Scientist: The target is a pyridoxamine 5'-phosphate oxidase N-terminal domain-containing protein from unclassified Candidatus Gracilibacteria.

Target sequence: MEYTAILYELLSGNTYLSLATADENGTPWASPVVYEFDETQGNLFFISAPDSRHIRNISKNPTVAFSIYNSAQTVGNAFGIQGSGRVEEVDSMDMPAELRSSLLSKVSMIVLNRSHRFYKIMIDEIYLPHAERWKNDKPLRILVMKNNKNNP

Starting minibinder: GYAEQTRRILEELRAEFPDDEQAQDSIEGLFYYFRLATSEDEQKVMLAIVQRDKPLLEASVARRRAAAA

A model of the two together, with the target as the first chain:
Amino acid sequence: MEYTAILYELLSGNTYLSLATADENGTPWASPVVYEFDETQGNLFFISAPDSRHIRNISKNPTVAFSIYNSAQTVGNAFGIQGSGRVEEVDSMDMPAELRSSLLSKVSMIVLNRSHRFYKIMIDEIYLPHAERWKNDKPLRILVMKNNKNNP
Amino acid sequence: GYAEQTRRILEELRAEFPDDEQAQDSIEGLFYYFRLATSEDEQKVMLAIVQRDKPLLEASVARRRAAAA
């Protein structure tokens, strides 16, 4: 099974991720954000206003989780990405130009303003459900990406 | 070229709604990102964004004007 290719198809086939953040006390928050995936470095990028709740959470606790999934998929397929990482802000000038342009195209002009910033998720781990291996009526989870340099 | 067309559209929008602060913020945001677009491919994307979203911006101004009346 070519799970790396499946991962990349899922990443390229979706527009939003659900970002899970927590404040300094561990109170969780879930935010949908548009994203782009950088295959070369293995990072996700998103754009947000710095005063949003998820960015305020990240400023105090940069550890995040995320899920990516086609919400219109047929019931019973339950296919999607479970992941974790850490977030840092990226200067607009340092964004890969193609990813910056693609990400901007996913935000409407009436929402976007000069205060918006780009953010990178440095991925720690990604899991996919196994297509064929099941236990107790649930698919086994398969580690498909891991970054070993996740020490702060 | 793509950059010239984008600039013209943004300048027209900026002049059309001088008193709408939210529209001006959006337009200035797009100018900022437009100036970062140096390749022809990036400039083509920026033009597509402003062409797609011009009517959305105009509608948002109209809604604010109607709400203020």
């Amino acid at each position: 099974m070519e799970y790396t290719a499946i991962l990349y198809e899922l990443l390229s086939g979706n527009t939003y991720l659900s970002l899970a953040t927590a404040d300094e006390n561990g109170t969780p928050w879930a935010s949908p954000v548009v994203y782009e995936f950088d295959e070369t470095q293995g990072n996700l990028f998103f754009i947000s206003a710095p005063d949003s709740r998820h960015i305020r959470n990240i400023s105090k606790n940069p550890t995040v989780a995320f899920s990516i999934y086609n919400s219109a998929q047929t019931v019973g397929n339950a296919f999607g990405i479970q992941g974790s990482g850490r977030v840092e802000e990226v200067d607009s000038m340092d964004m890969p130009a193609e990813l910056r342009s693609s990400l901007l195209s996913k935000v409407s002009m009436i929402v976007l303003n000069r205060s918006h910033r780009f953010y990178k998720i440095m991925i720690d781990e990604i899991y996919l459900p196994h297509a064929e291996r099941w236990k107790n009526d649930k698919p086994l989870r398969i580690l498909v990406m891991k970054n070993n340099k996740n020490n702060p | 070229g793509y950059a010239e067309q984008t600039r013209r559209i943004l300048e027209e929008l900026r002049a059309e709604f001088p008193d709408d602060e939210q529209a001006q913020d959006s337009i200035e945001g797009l100018f900022y990102y437009f100036r970062l677009a140096t390749s022809e491919d990036e400039q083509k994307v920026m033009l597509a964004i402003v062409q797609r979203d011009k009517p959305l911006l105009e509608a948002s101004v109209a809604r604010r004007r109607a709400a203020a009346a």

All structures and effects here are computed, not measured by experiment.

Would the L36Y+E42M+D53K variant bind better or worse than the starting design, our baseline?

Colleague: Far worse, by prediction, with no reliable pose. In the baseline, binder Leu36 rests against target Met93 and Arg100, Glu42 forms a salt bridge with that arginine, and Asp53 hydrogen-bonds to the target's Met109 backbone. Removing both carboxylates may be costly, but the three effects can't be separated.

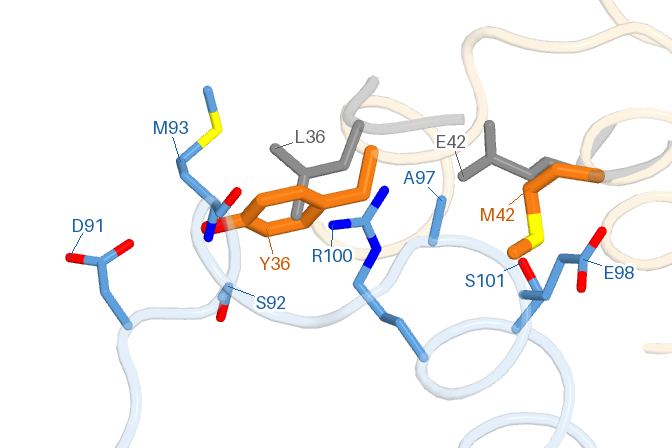
L36Y and E42M overlaid on the baseline pose near target Met93, Ala97 and Arg100, with old side chains gray, new ones orange and target residues blue. Each close-up shows one of several predicted models, with close polar atoms joined by dashes; some don't hold up in repeat predictions, and the text doesn't count them.

Scientist: Would L13I+Y33R+R52K be a gain or a loss?

Colleague: A large predicted loss. Binder Leu13 only grazes the target, but Tyr33 lies against target Leu104, Leu112 and Phe118, and Arg52 hydrogen-bonds to the target backbone at Ser105 and Val107. Arginine may suit that greasy patch poorly, and lysine has fewer hydrogen-bond donors than arginine. Without a dependable pose, either explanation is tentative.

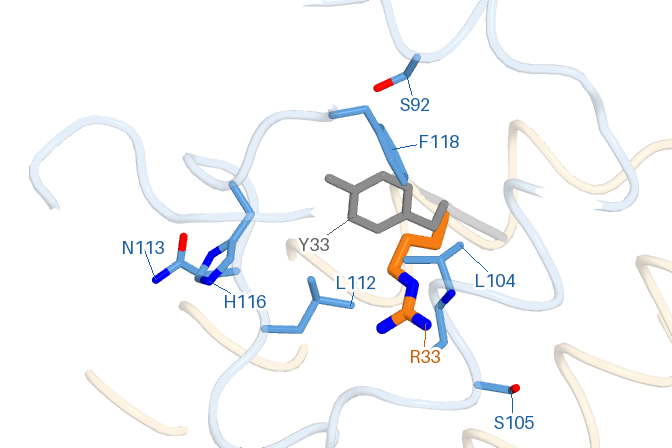
Y33R overlaid on the baseline pose near target Leu104, Leu112 and Phe118.

Scientist: Does L36F+D53E hurt or help?

Colleague: It hurts predicted binding, and the binder's placement becomes uncertain. Binder position 53 keeps its charge, but the extra carbon could misalign its bond to target Met109. The bulkier ring at 36 could equally be responsible.

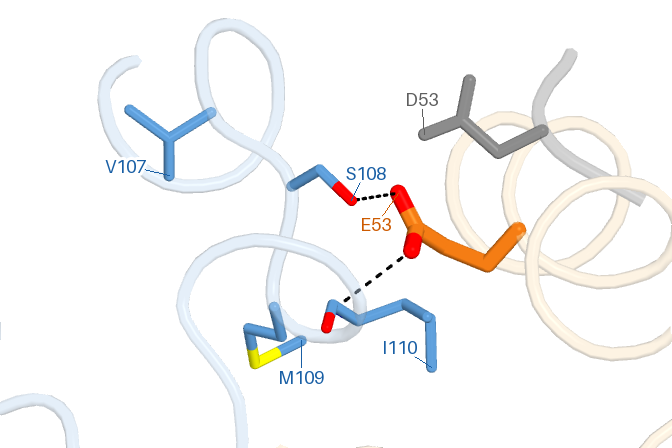
D53E beside target Ser108 and Met109.

Scientist: Does Y33E raise binding?

Colleague: It doesn't; predicted binding falls sharply, and no convincing pose emerges. The binder loses the ring covering target Leu104, Leu112 and Phe118, along with tyrosine's hydrogen bond to the His116 backbone. In this design, a carboxylate apparently can't make up for that.

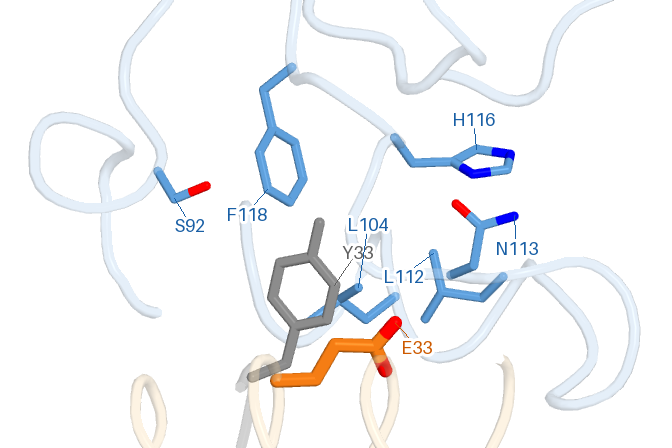
Y33E overlaid on the baseline pose near target Leu104, His116 and Phe118.

Scientist: Is D25S+I49H+S60W expected to keep, gain or lose binding?

Colleague: It is likely to lose binding, and its pose is unresolved. Binder Asp25 and Ser60 are peripheral, whereas Ile49 sits against target Leu104 and Ser105. A polar histidine there is a plausible culprit, though it isn't tested alone.

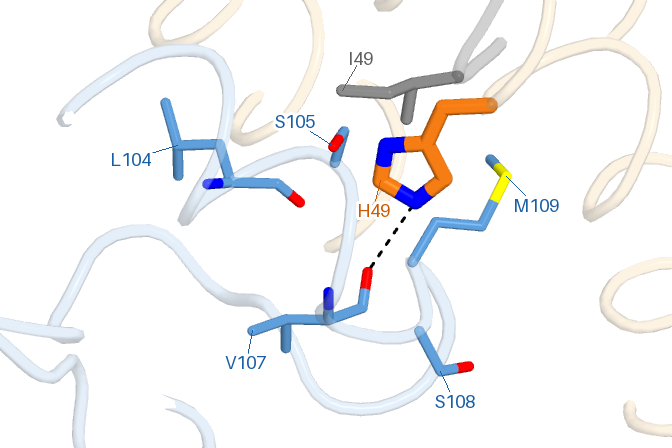
I49H beside target Leu104 and Ser105.

Scientist: What does Y33F do to complex formation?

Colleague: Complex formation is predicted to be favoured, so this becomes the baseline. The binder's ring still meets target Leu104, Leu112 and Phe118, and now leans on His116 instead of hydrogen-bonding to it. Binder Ser26 also gains a bond to the target's Ile110 backbone. The hydroxyl seems dispensable while the ring supplies the packing.

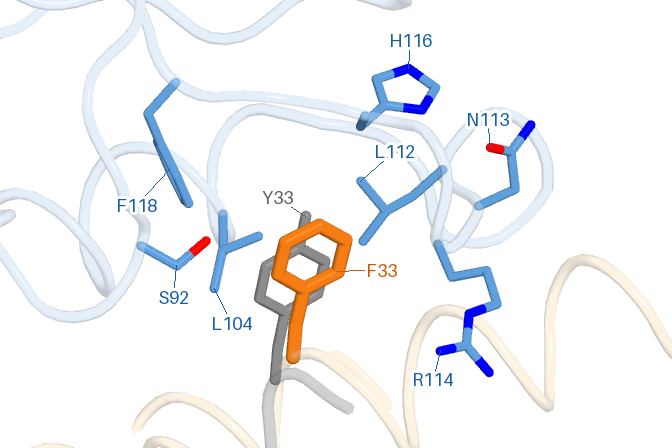
Y33F among target Leu104, Leu112, His116 and Phe118.

Scientist: Would E42D bind better or worse than that baseline?

Colleague: Worse, in the model. Binder Glu42 touches target Ala97 and pairs with Arg100, while aspartate gives up both and hydrogen-bonds to Ser101. The charge is unchanged, so the shorter side chain probably just can't reach the arginine.

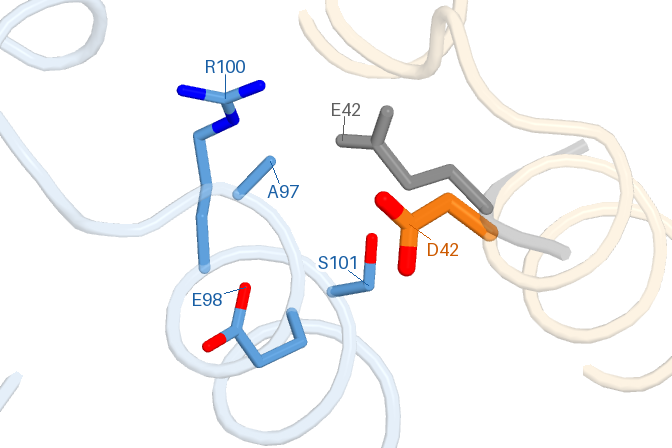
E42D near target Ala97, Arg100 and Ser101.

Scientist: Is M46F a gain or a loss?

Colleague: A predicted gain, and it is carried forward. Binder Met46 contacts target Ser101 and Leu104, while phenylalanine contacts only Leu104. A rigid ring may fit that leucine better than flexible methionine does, but the contacts alone don't explain the improvement.

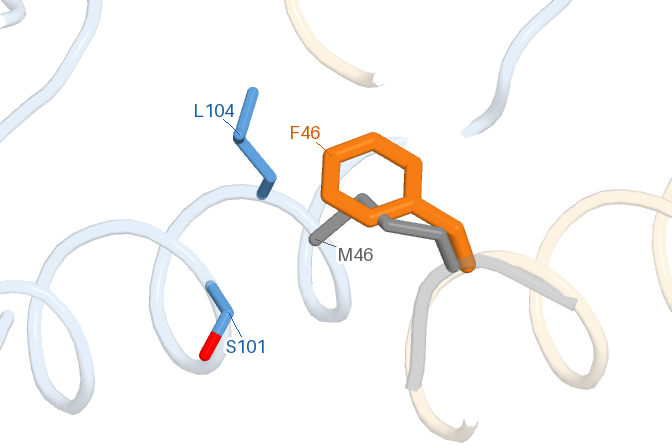
M46F beside target Ser101 and Leu104.

Scientist: Does S26W+G29Y+L30M help or hurt?

Colleague: It hurts badly in the prediction, leaving no trustworthy pose. Binder Ser26 bonds to the target backbone at Met109 and Ile110, Gly29 skims Asn113 and Arg114, and Leu30 rests on Met109. Two large rings replacing tiny residues could crowd this target loop.

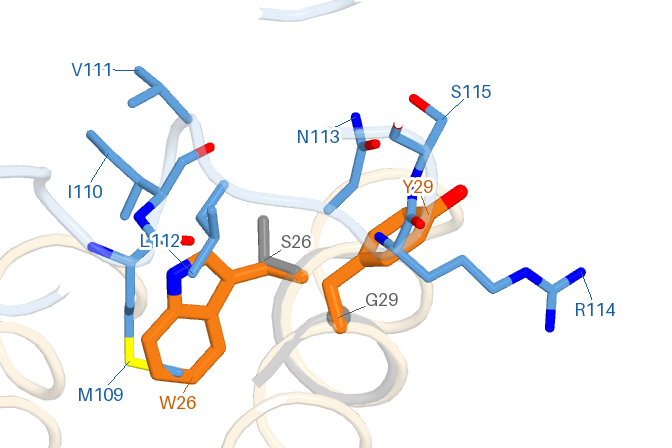
G29Y and S26W overlaid on the baseline pose along the target loop from Met109 to Ser115.

Scientist: Does S26Q+I49L+D53T raise binding?

Colleague: No, it is predicted to lower it greatly, and the docking is uncertain. Binder Ser26 and Asp53 both hold the target's Met109 backbone, and these replacements change their reach. Leucine at 49 also reshapes the surface facing target Leu104. Any of the three could contribute.

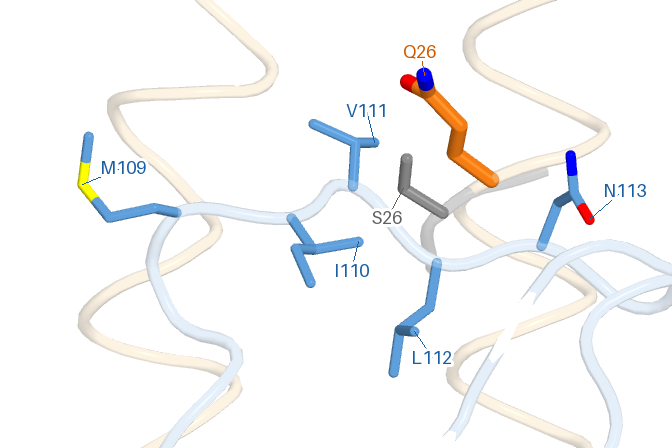
S26Q near target Met109, Ile110 and Leu112.

Scientist: Should D25N+Y32R+L57Y keep, gain or lose binding?

Colleague: It is expected to lose a great deal, with no settled pose. Binder Tyr32 lies against target Arg114 and Leu57 against Ile110, while Asp25 hardly reaches the loop. Removing an acid and adding a base near Arg114 might cause repulsion, or tyrosine might be too large at 57.

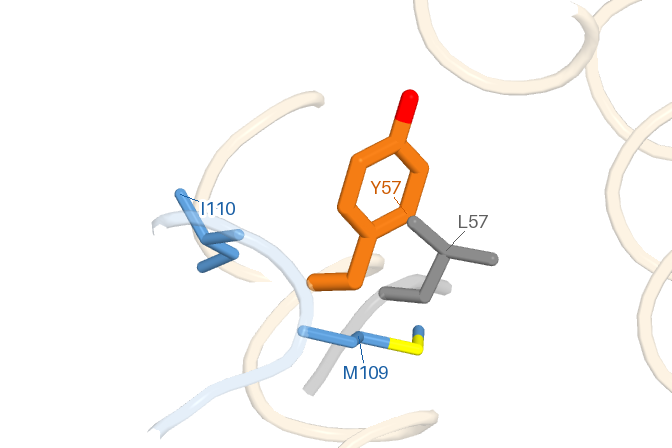
L57Y beside target Met109 and Ile110.

Scientist: How does D25E+F31M affect complex formation?

Colleague: The prediction favours it, and both substitutions join the baseline. Binder Asp25 only brushes target Leu112 and Asn113, whereas the longer glutamate settles against Asn113. Binder position 31 makes no lasting target contact with either side chain. Extra reach is the visible change, though an indirect effect of Met31 remains possible.

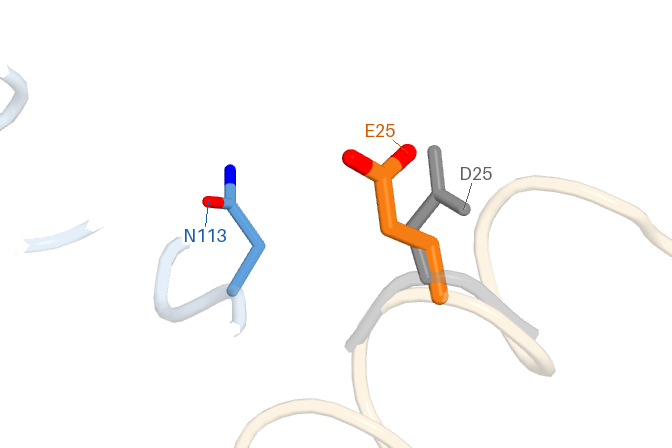
D25E beside target Asn113.

Scientist: Would E42F bind better or worse?

Colleague: Much worse, by prediction, and it can't be placed with confidence. Phenylalanine can't reproduce binder Glu42's salt bridge to target Arg100. Together with the aspartate result, this suggests the position needs both charge and length.

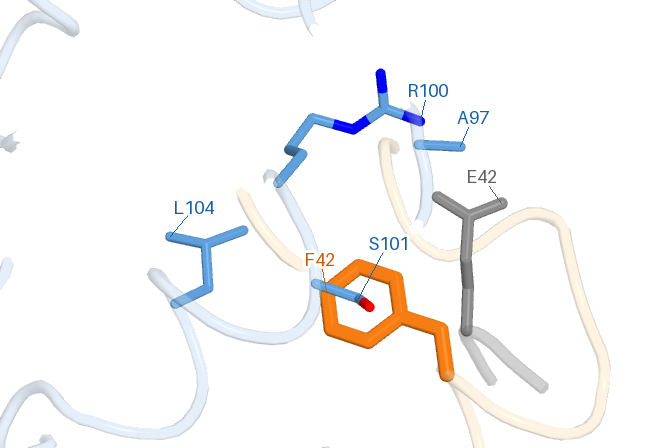
E42F near target Ala97, Arg100 and Ser101.

Scientist: Would D53N be a gain or a loss?

Colleague: A large computed loss, with no credible pose. Asparagine is about the size of binder Asp53 but neutral, so it is probably a weaker hydrogen-bond acceptor for the target's Met109 backbone. Shape alone seems insufficient here.

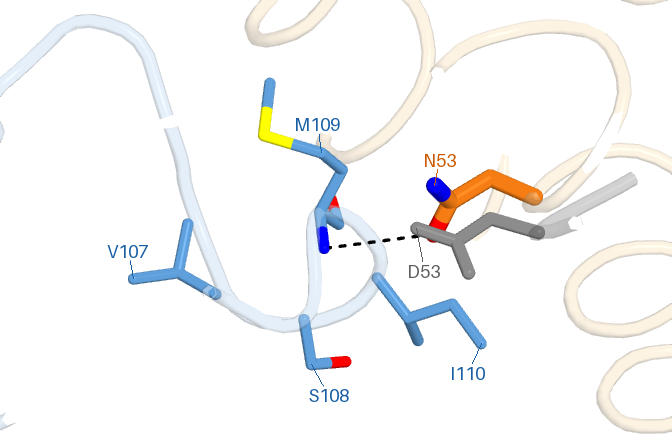
D53N beside target Ser108, Met109 and Ile110.

Scientist: Does F33D hurt or help?

Colleague: It hurts, according to the prediction. The binder's aspartate still touches target Leu104 and Phe118 and hydrogen-bonds to His116, but loses Leu112. Binder Tyr32 also comes off target Arg114. Binder Glu25 gains a salt bridge and backbone bond with Arg114, and Ser26 bonds to the target's Leu112 backbone, but these apparently don't repay the lost packing.

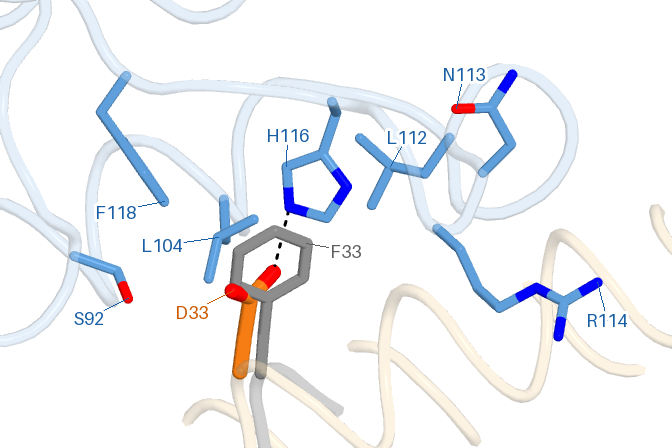
F33D among target Leu104, Leu112, His116 and Phe118.

Scientist: Does Y32K+F33E+D41E raise binding?

Colleague: It is predicted to, and all three are kept. Binder Glu33 gives up target Leu112 but still meets Leu104, His116 and Phe118. It adds hydrogen bonds to Ser92 and His116, plus a salt bridge and backbone bond with Arg100. Binder Lys32 trades tyrosine's packing against target Arg114 for a bond to its backbone and contact with His116, despite the positive Arg117 nearby. Elsewhere on the binder, Glu25 pairs with target Arg114, Glu42 leaves target Ala97, and position 41 stays off the interface.

Glutamate at 33 may reach Arg100 where aspartate can't. Yet Y33E alone is a large predicted loss in the starting design, so its value seems to depend on the other substitutions, and none can take sole credit.

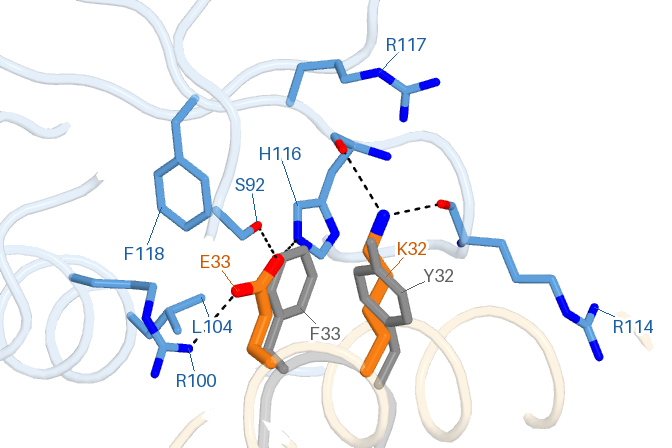
F33E and Y32K near target Ser92, Arg100, Arg114, His116 and Arg117.

Scientist: Which design comes out best overall?

Colleague: That one, which differs from the start by D25E+F31M+Y32K+Y33E+D41E+M46F. It is predicted to bind far better, with a confidently modelled interface.

Its sequence: GYAEQTRRILEELRAEFPDDEQAQESIEGLMKEFRLATSEEEQKVFLAIVQRDKPLLEASVARRRAAAA

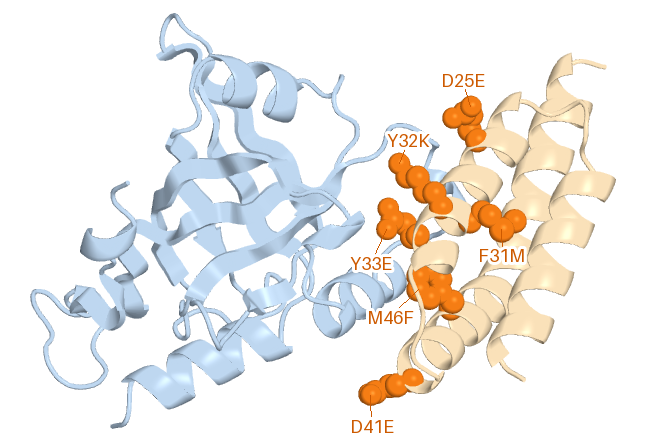
The whole final complex, with the target pale blue, the binder pale orange and the side chains that differ from the start as orange spheres.

Scientist: What does this target want from a binder?

Colleague: The predictions favour hydrogen bonds to the target's loop backbone, hydrophobic cover for its Leu104, and acids long enough to reach its arginines. The binder's second and third helices supply these.

Along the loop, the favoured binder residues are a small Ser26, Arg52 and, most clearly, Asp53, where even asparagine is disfavoured. Binder Phe46 and Ile49 cover target Leu104, while Leu30, Leu36 and Leu57 add nonpolar contact around the site. Binder Glu42 serves target Arg100, and Glu25 serves Arg114. At binder position 33, phenylalanine is favoured over tyrosine, and glutamate succeeds only in the later design that also has Lys32.

The predictions argue against shortening or neutralising binder Glu42, replacing Asp53, or exchanging the ring at 33 for an acid in isolation. Bulky residues at 26 and 29 and replacements for Ile49, Arg52 or Leu57 also look unfavourable, though that evidence comes only from combined substitutions.